User: The target is the cell division protein BolA from Acidithiobacillaceae.

Target sequence: MSKTLLEKALREALTPELLEVRDRTEAHAGHSGASEGGHYELTVVSRRFEGLSALDRHRLVYDVSARIPHIHALAIRAWTPDEHAQRAARRSTGRSRPVVL

Starting minibinder: MPEEISEEEFVKRAREIIELLRRAREDEEARSEAAYALYSLYKKTPGGDYFYIIFVFNLALQGESVREYAEYVRANFSERIVEVMEEIIALQ

Model: All structures and binding effects here are computed predictions, with no experimental test behind them.

User: What happens with binder edits Ala24 to Gly and Glu68 to Pro?

Model: Neither original residue, in helices 1 and 4 respectively, keeps contact with the target. Predicted affinity increases, and both edits carry forward. The new residues also sit off the interface, but binder Ser32 gains a hydrogen bond to target His39, and binder Leu61 now rests against target Ala75. The benefit may be indirect.

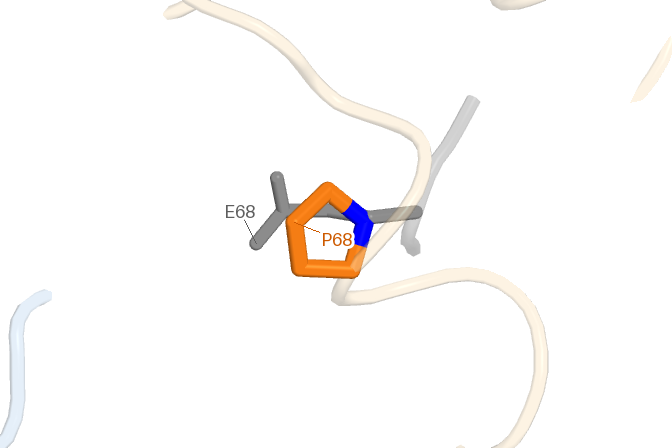
Binder Glu68 to Pro, with no target residue near enough to draw; close-ups show old side chains in gray, new ones in orange and target residues in blue. Dashes in these pictures mark polar contacts in a single prediction; the text follows the consensus of the predictions, so the two can differ.

User: What about Phe57 to Leu in binder helix 3?

Model: Phe57 has no lasting target contact. Against the best design so far, predicted affinity decreases. Leucine makes no contact either, so the interface offers no clear explanation.

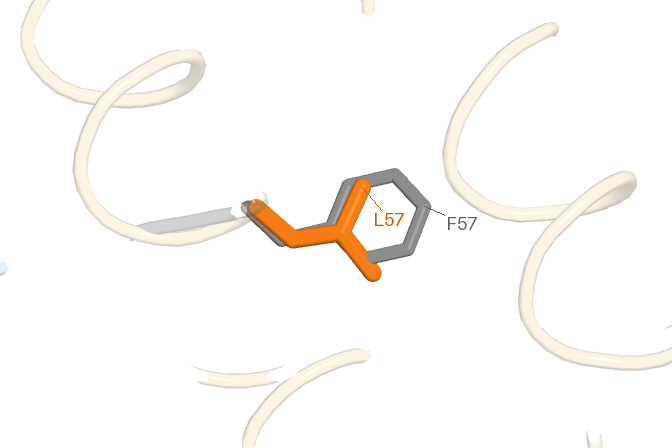
Binder Phe57 to Leu, with no target residue close enough to show.

User: And Ile54 to Val with Ala60 to Gly, in the same helix?

Model: Ile54 lies against target Tyr62, while Ala60 is off the interface. Predicted affinity decreases for this mutant. The shorter valine only grazes Tyr62, and glycine may loosen the helix, so either edit could be responsible.

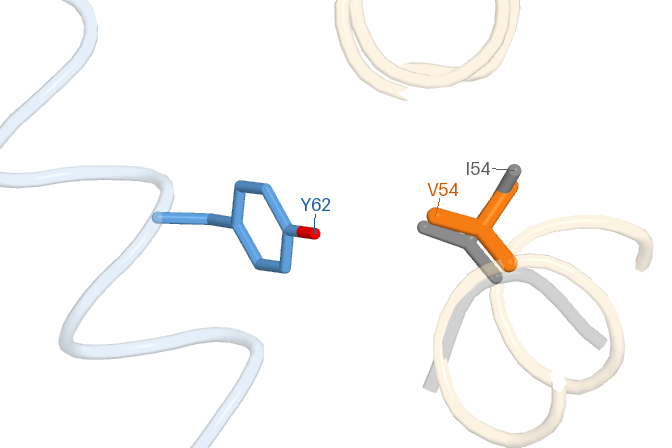
Binder Ile54 to Val beside target Tyr62.

User: How does the binder fare with Ser32 to Ala and Leu61 to Lys?

Model: Ser32, in helix 2, touches target His28 and hydrogen-bonds to His39. Leu61, in helix 3, meets target Ala75. Predicted affinity decreases sharply. Alanine keeps the His28 contact but loses the hydrogen bond, and lysine trades nonpolar packing for a bond to the backbone of target Leu74. Either loss may matter.

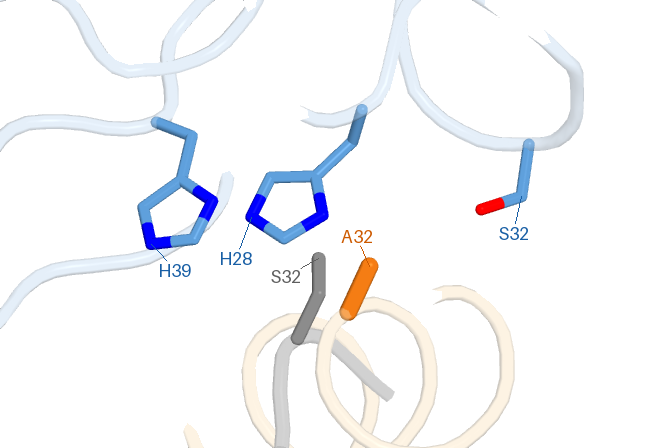
Binder Ser32 to Ala with target His28, Ser32 and His39.

User: What does Tyr39 to Ile do in binder helix 2?

Model: Tyr39 nestles among target Tyr62, Ile71, His72, Ala73 and Leu74. There is a large decrease in predicted affinity. The mutant cannot be placed reliably on the target, so its contacts are unknown, but a short, branched side chain probably cannot cover what the ring does.

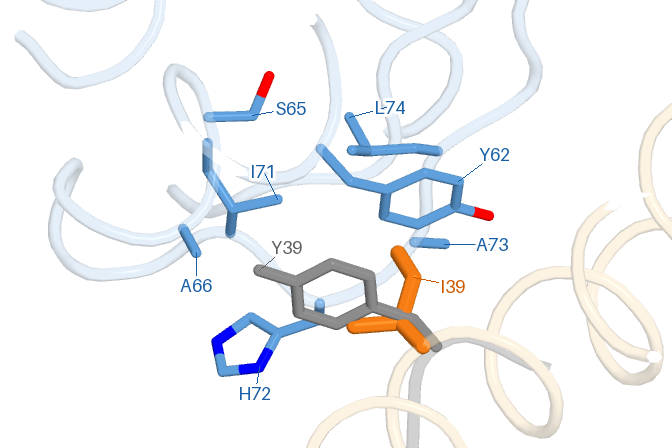
Binder Tyr39 to Ile, overlaid on the earlier design's pose, near target Tyr62 and Ile71 through Leu74.

User: Suppose binder helix 3 takes Phe51 to Glu and Asn58 to Gly?

Model: Phe51 contacts target Leu55, His58, Arg59 and Tyr62. Asn58 touches target His58 and Ile76, and hydrogen-bonds to Tyr62 and the Ile76 backbone. Predicted affinity decreases greatly. Glutamate forms only a salt bridge with target Arg59, and glycine holds no contact, so lost packing and lost hydrogen bonds may both contribute.

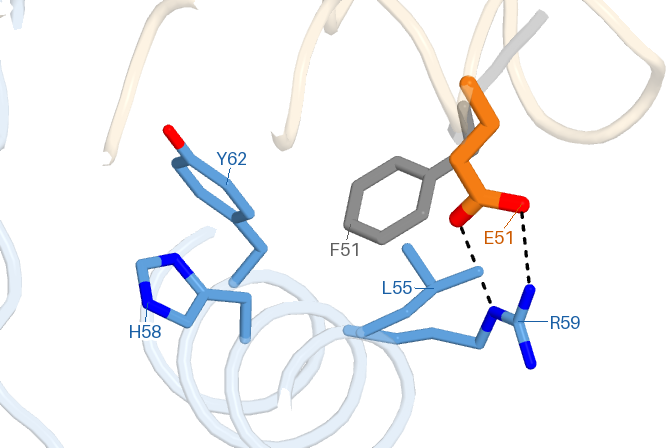
Binder Phe51 to Glu among target Leu55, His58, Arg59 and Tyr62.

User: And Phe51 to Glu by itself?

Model: The ring spans that same patch of target helix, from Leu55 to Tyr62. Even with binder Asn58 intact, predicted affinity decreases steeply. Glutamate touches and pairs with target Arg59, but a salt bridge is apparently a poor substitute for broad hydrophobic contact.

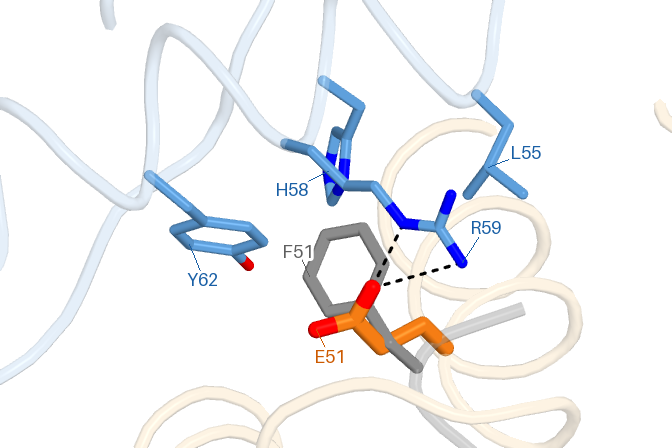
The lone binder edit Phe51 to Glu, with target Leu55, His58, Arg59 and Tyr62.

User: What comes of binder Tyr39 to Gly?

Model: The tyrosine bridges target Tyr62 and the stretch from Ile71 to Leu74. Predicted affinity decreases by a wide margin. Glycine merely brushes target His72 and Ala73. As with isoleucine, the likely cause is the missing aromatic surface.

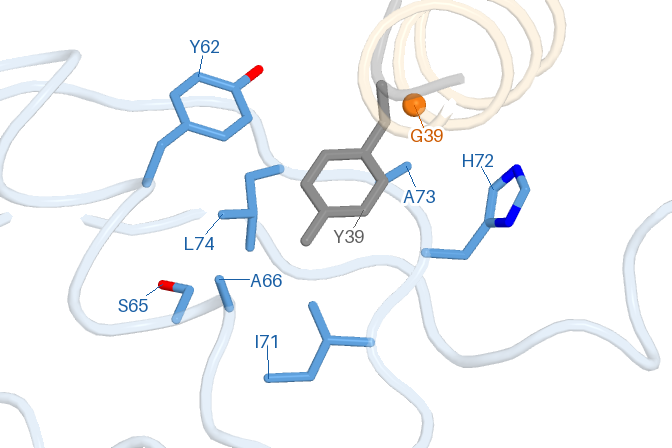
Binder Tyr39 to Gly facing target Tyr62 and Ile71 through Leu74.

User: How about binder Phe51 to Ala?

Model: Phe51 covers target Leu55, His58, Arg59 and Tyr62. The decrease in predicted affinity is large, and no dependable bound arrangement emerges. A methyl group is presumably too small for this patch.

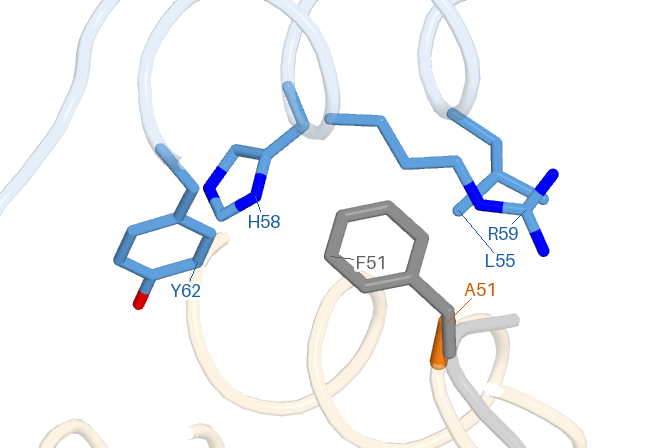
Binder Phe51 to Ala with target Leu55, His58, Arg59 and Tyr62.

User: What is the effect of binder Asn58 to His?

Model: Asn58 sits against target His58 and Ile76, bonding to Tyr62 and the Ile76 backbone. Predicted affinity is essentially unchanged, and the edit is not kept. Histidine retains the Tyr62 bond and adds packing against target Tyr62 and Ala75, but gives up the backbone bond. The gains and losses may cancel.

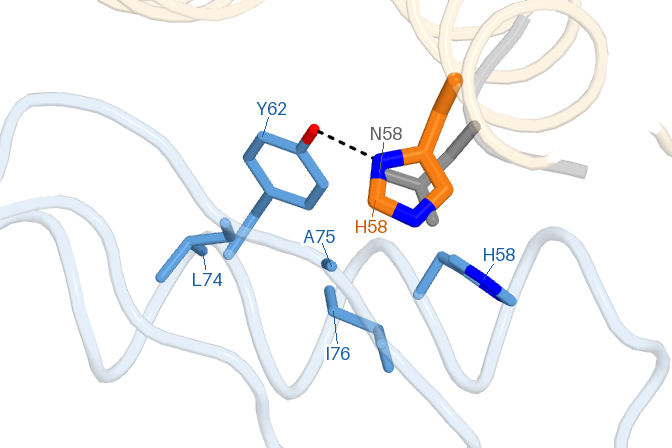
Binder Asn58 to His amid target His58, Tyr62, Leu74, Ala75 and Ile76.

User: And Gln62 to Arg, in binder helix 3?

Model: Gln62 lies along a target strand at Ala75, Ile76 and Arg77. Predicted affinity decreases. Arginine hydrogen-bonds to the Ile76 backbone but brings its positive charge next to target Arg77, and repulsion probably outweighs the new bond.

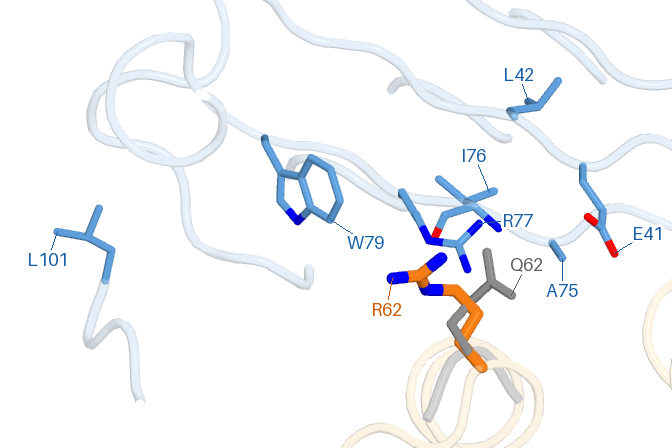
Binder Gln62 to Arg near target Glu41, Ala75, Ile76 and Arg77.

User: What if the binder combines Tyr39 to Ile with Gln62 to Met?

Model: Tyr39 contacts target Tyr62 and Ile71 through Leu74, and Gln62 continues along target Ala75 through Arg77. Predicted affinity decreases strongly. Isoleucine reaches only Ile71 and His72, while methionine touches Ala75 and Arg77. Given the result for isoleucine alone, losing the ring is probably enough to explain this.

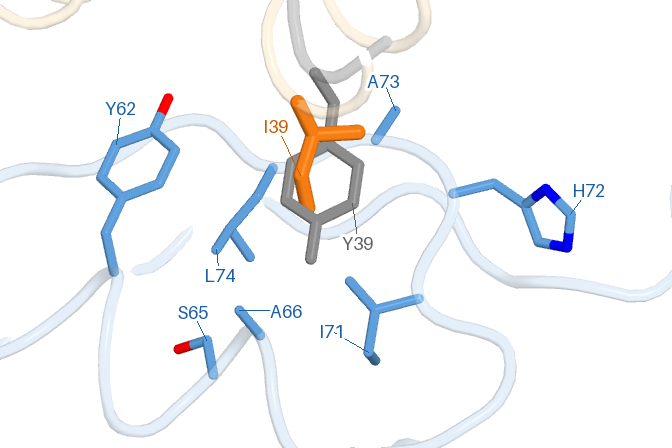
Binder Tyr39 to Ile alongside target Tyr62 and Ile71 through Leu74.

User: How do Phe55 to Leu and Gln62 to Val fare in binder helix 3?

Model: Phe55 rests on target Ala54, Leu55 and His58, and Gln62 on target Ala75 through Arg77. Predicted affinity increases, making this mutant the best design so far. Leucine keeps the ring's partners. Valine touches Ala75 and Arg77, and its backbone hydrogen-bonds to Arg77. Binder Tyr69 also reaches target Ala54. Smaller nonpolar side chains may seat the helix better, though neither edit can be credited alone.

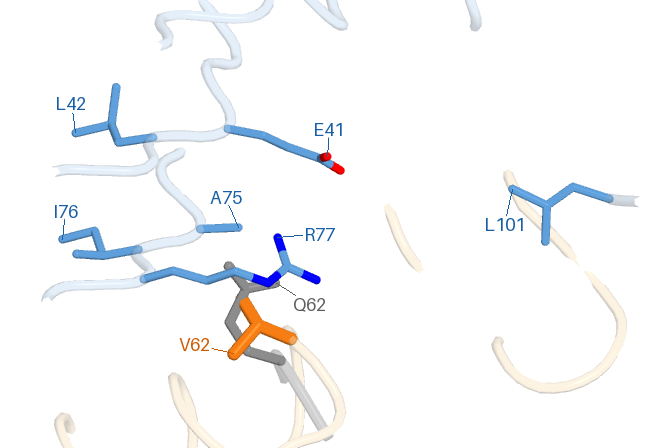
Binder Gln62 to Val near target Glu41, Ala75, Ile76 and Arg77.

User: What about binder Gly48 to Asn with Phe51 to Ala?

Model: Gly48, in a loop, skims target Arg59, while Phe51 covers target Leu55, His58, Arg59 and Tyr62. Relative to the best design so far, predicted affinity decreases. Asparagine still only skims Arg59, and alanine hardly reaches Leu55 and Arg59. Lost ring packing is again the likely cause.

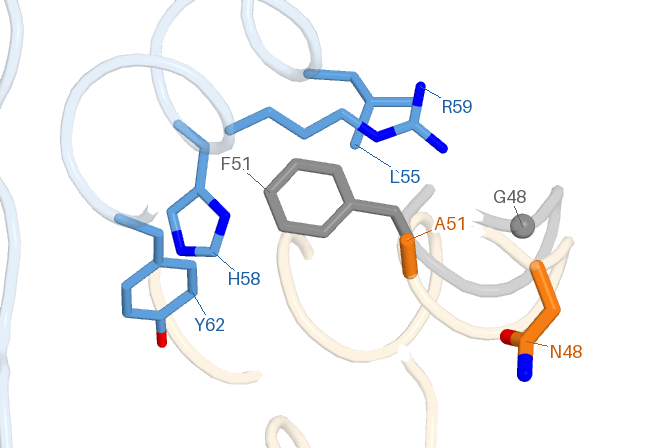
Binder Phe51 to Ala and Gly48 to Asn, with target Leu55, His58, Arg59 and Tyr62.

User: And binder Glu28 to Asp with Leu61 to Phe?

Model: Glu28, in helix 2, forms a salt bridge with target Arg24 and touches His28. Leu61 meets target Ala75. This pair decreases predicted affinity. Aspartate loses both contacts, probably for lack of reach, and phenylalanine finds no partner beyond Ala75. Their separate effects are unresolved.

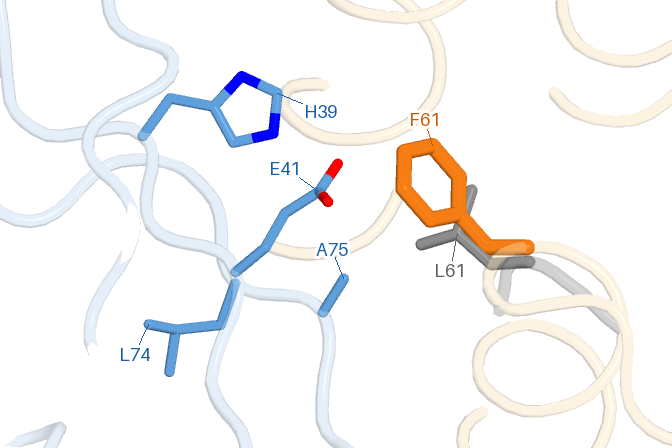
Binder Leu61 to Phe beside target His39, Glu41, Leu74 and Ala75.

User: What follows from binder Ser32 to Phe and Asn58 to Trp?

Model: In the best design so far, Ser32 hydrogen-bonds to target His28 and His39, and Asn58 to target His58 and the Ile76 backbone. Predicted affinity decreases sharply, and the mutant's placement is uncertain. Large rings replacing small polar groups may crowd either site.

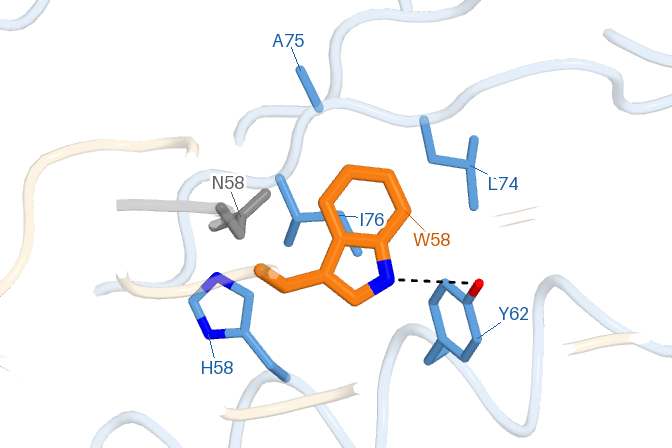
Binder Asn58 to Trp with target His58, Tyr62, Leu74, Ala75 and Ile76.

User: What does Pro46 to Arg do in the loop before binder helix 3?

Model: The backbone of Pro46 hydrogen-bonds to target Arg59. Predicted affinity increases, and the edit is kept. Arginine preserves that bond without adding a contact, so the contacts leave the gain unexplained.

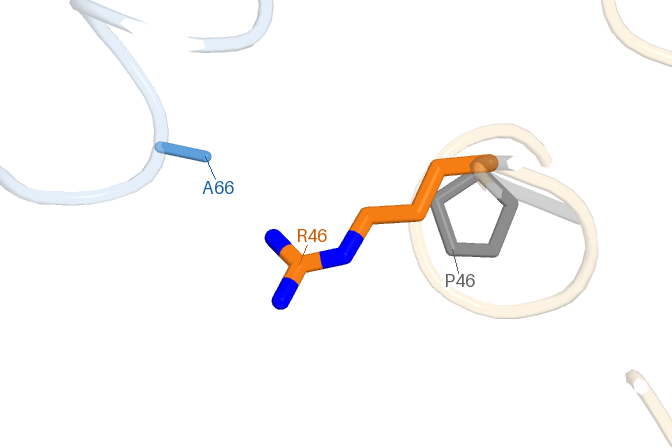
Binder Pro46 to Arg with target Ala66.

User: And Leu59 to Pro, within binder helix 3?

Model: Leu59 makes only glancing contact with target His58. Predicted affinity decreases greatly, with no trustworthy model of the complex. Proline lacks the backbone hydrogen that a helix needs and may distort this contact-rich segment.

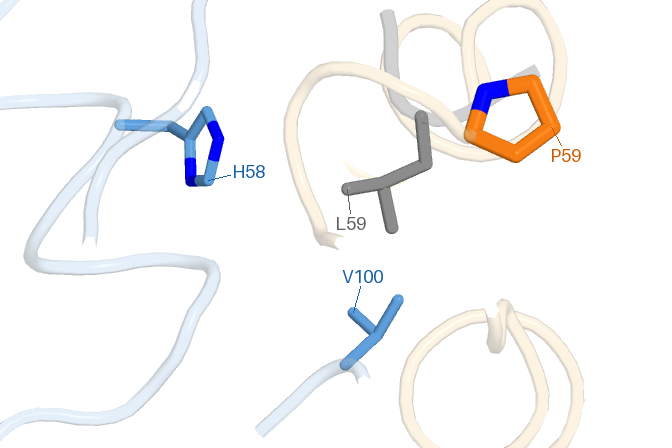
Binder Leu59 to Pro, overlaid on the earlier design's pose, near target His58 and Val100.

User: How about binder Gly48 to Gln with Tyr69 to Leu?

Model: Loop residue Gly48 now has no persistent contact, and Tyr69, in helix 4, leans on target Ala54. Predicted affinity decreases. Neither new residue engages the target, so the cost may come from the lost Ala54 contact, a loop that prefers glycine, or both.

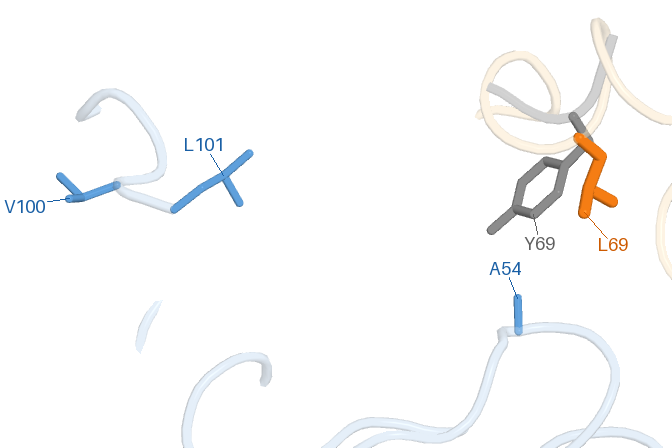
Binder Tyr69 to Leu near target Ala54, Val100 and Leu101.

User: Which design is best overall?

Model: It carries Ala24 to Gly, Pro46 to Arg, Phe55 to Leu, Gln62 to Val and Glu68 to Pro, with a large increase in predicted affinity over the start.

Final sequence: MPEEISEEEFVKRAREIIELLRRGREDEEARSEAAYALYSLYKKTRGGDYFYIILVFNLALVGESVRPYAEYVRANFSERIVEVMEEIIALQ

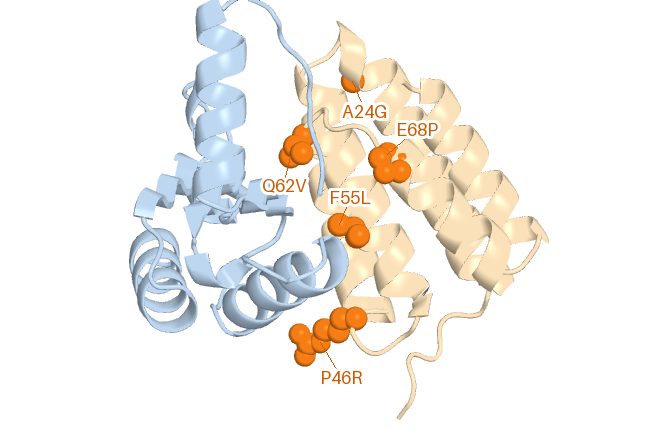
The final complex, with the target pale blue, the binder pale orange and side chains that differ from the start as orange spheres.

User: What does this target want from a binder?

Model: Most clearly, the predictions favor aromatic rings at binder positions 39 and 51: tyrosine against target Tyr62 and Ile71 through Leu74, and phenylalanine across target Leu55, His58, Arg59 and Tyr62. Binder position 58 suits a modest hydrogen-bonding side chain, either asparagine or histidine.

Less certainly, since the evidence comes from paired edits, they favor nonpolar packing from binder Ile54, Leu55, Leu61, Val62 and Tyr69, with binder Glu28 reaching target Arg24 and binder Ser32 bonding to target His39. They also prefer binder Arg46 and Phe57, for reasons the contacts do not reveal.

The predictions argue against replacing the rings at 39 and 51 with smaller side chains, trading packing for a salt bridge at 51, placing positive charge at 62 beside target Arg77, or putting proline inside helix 3.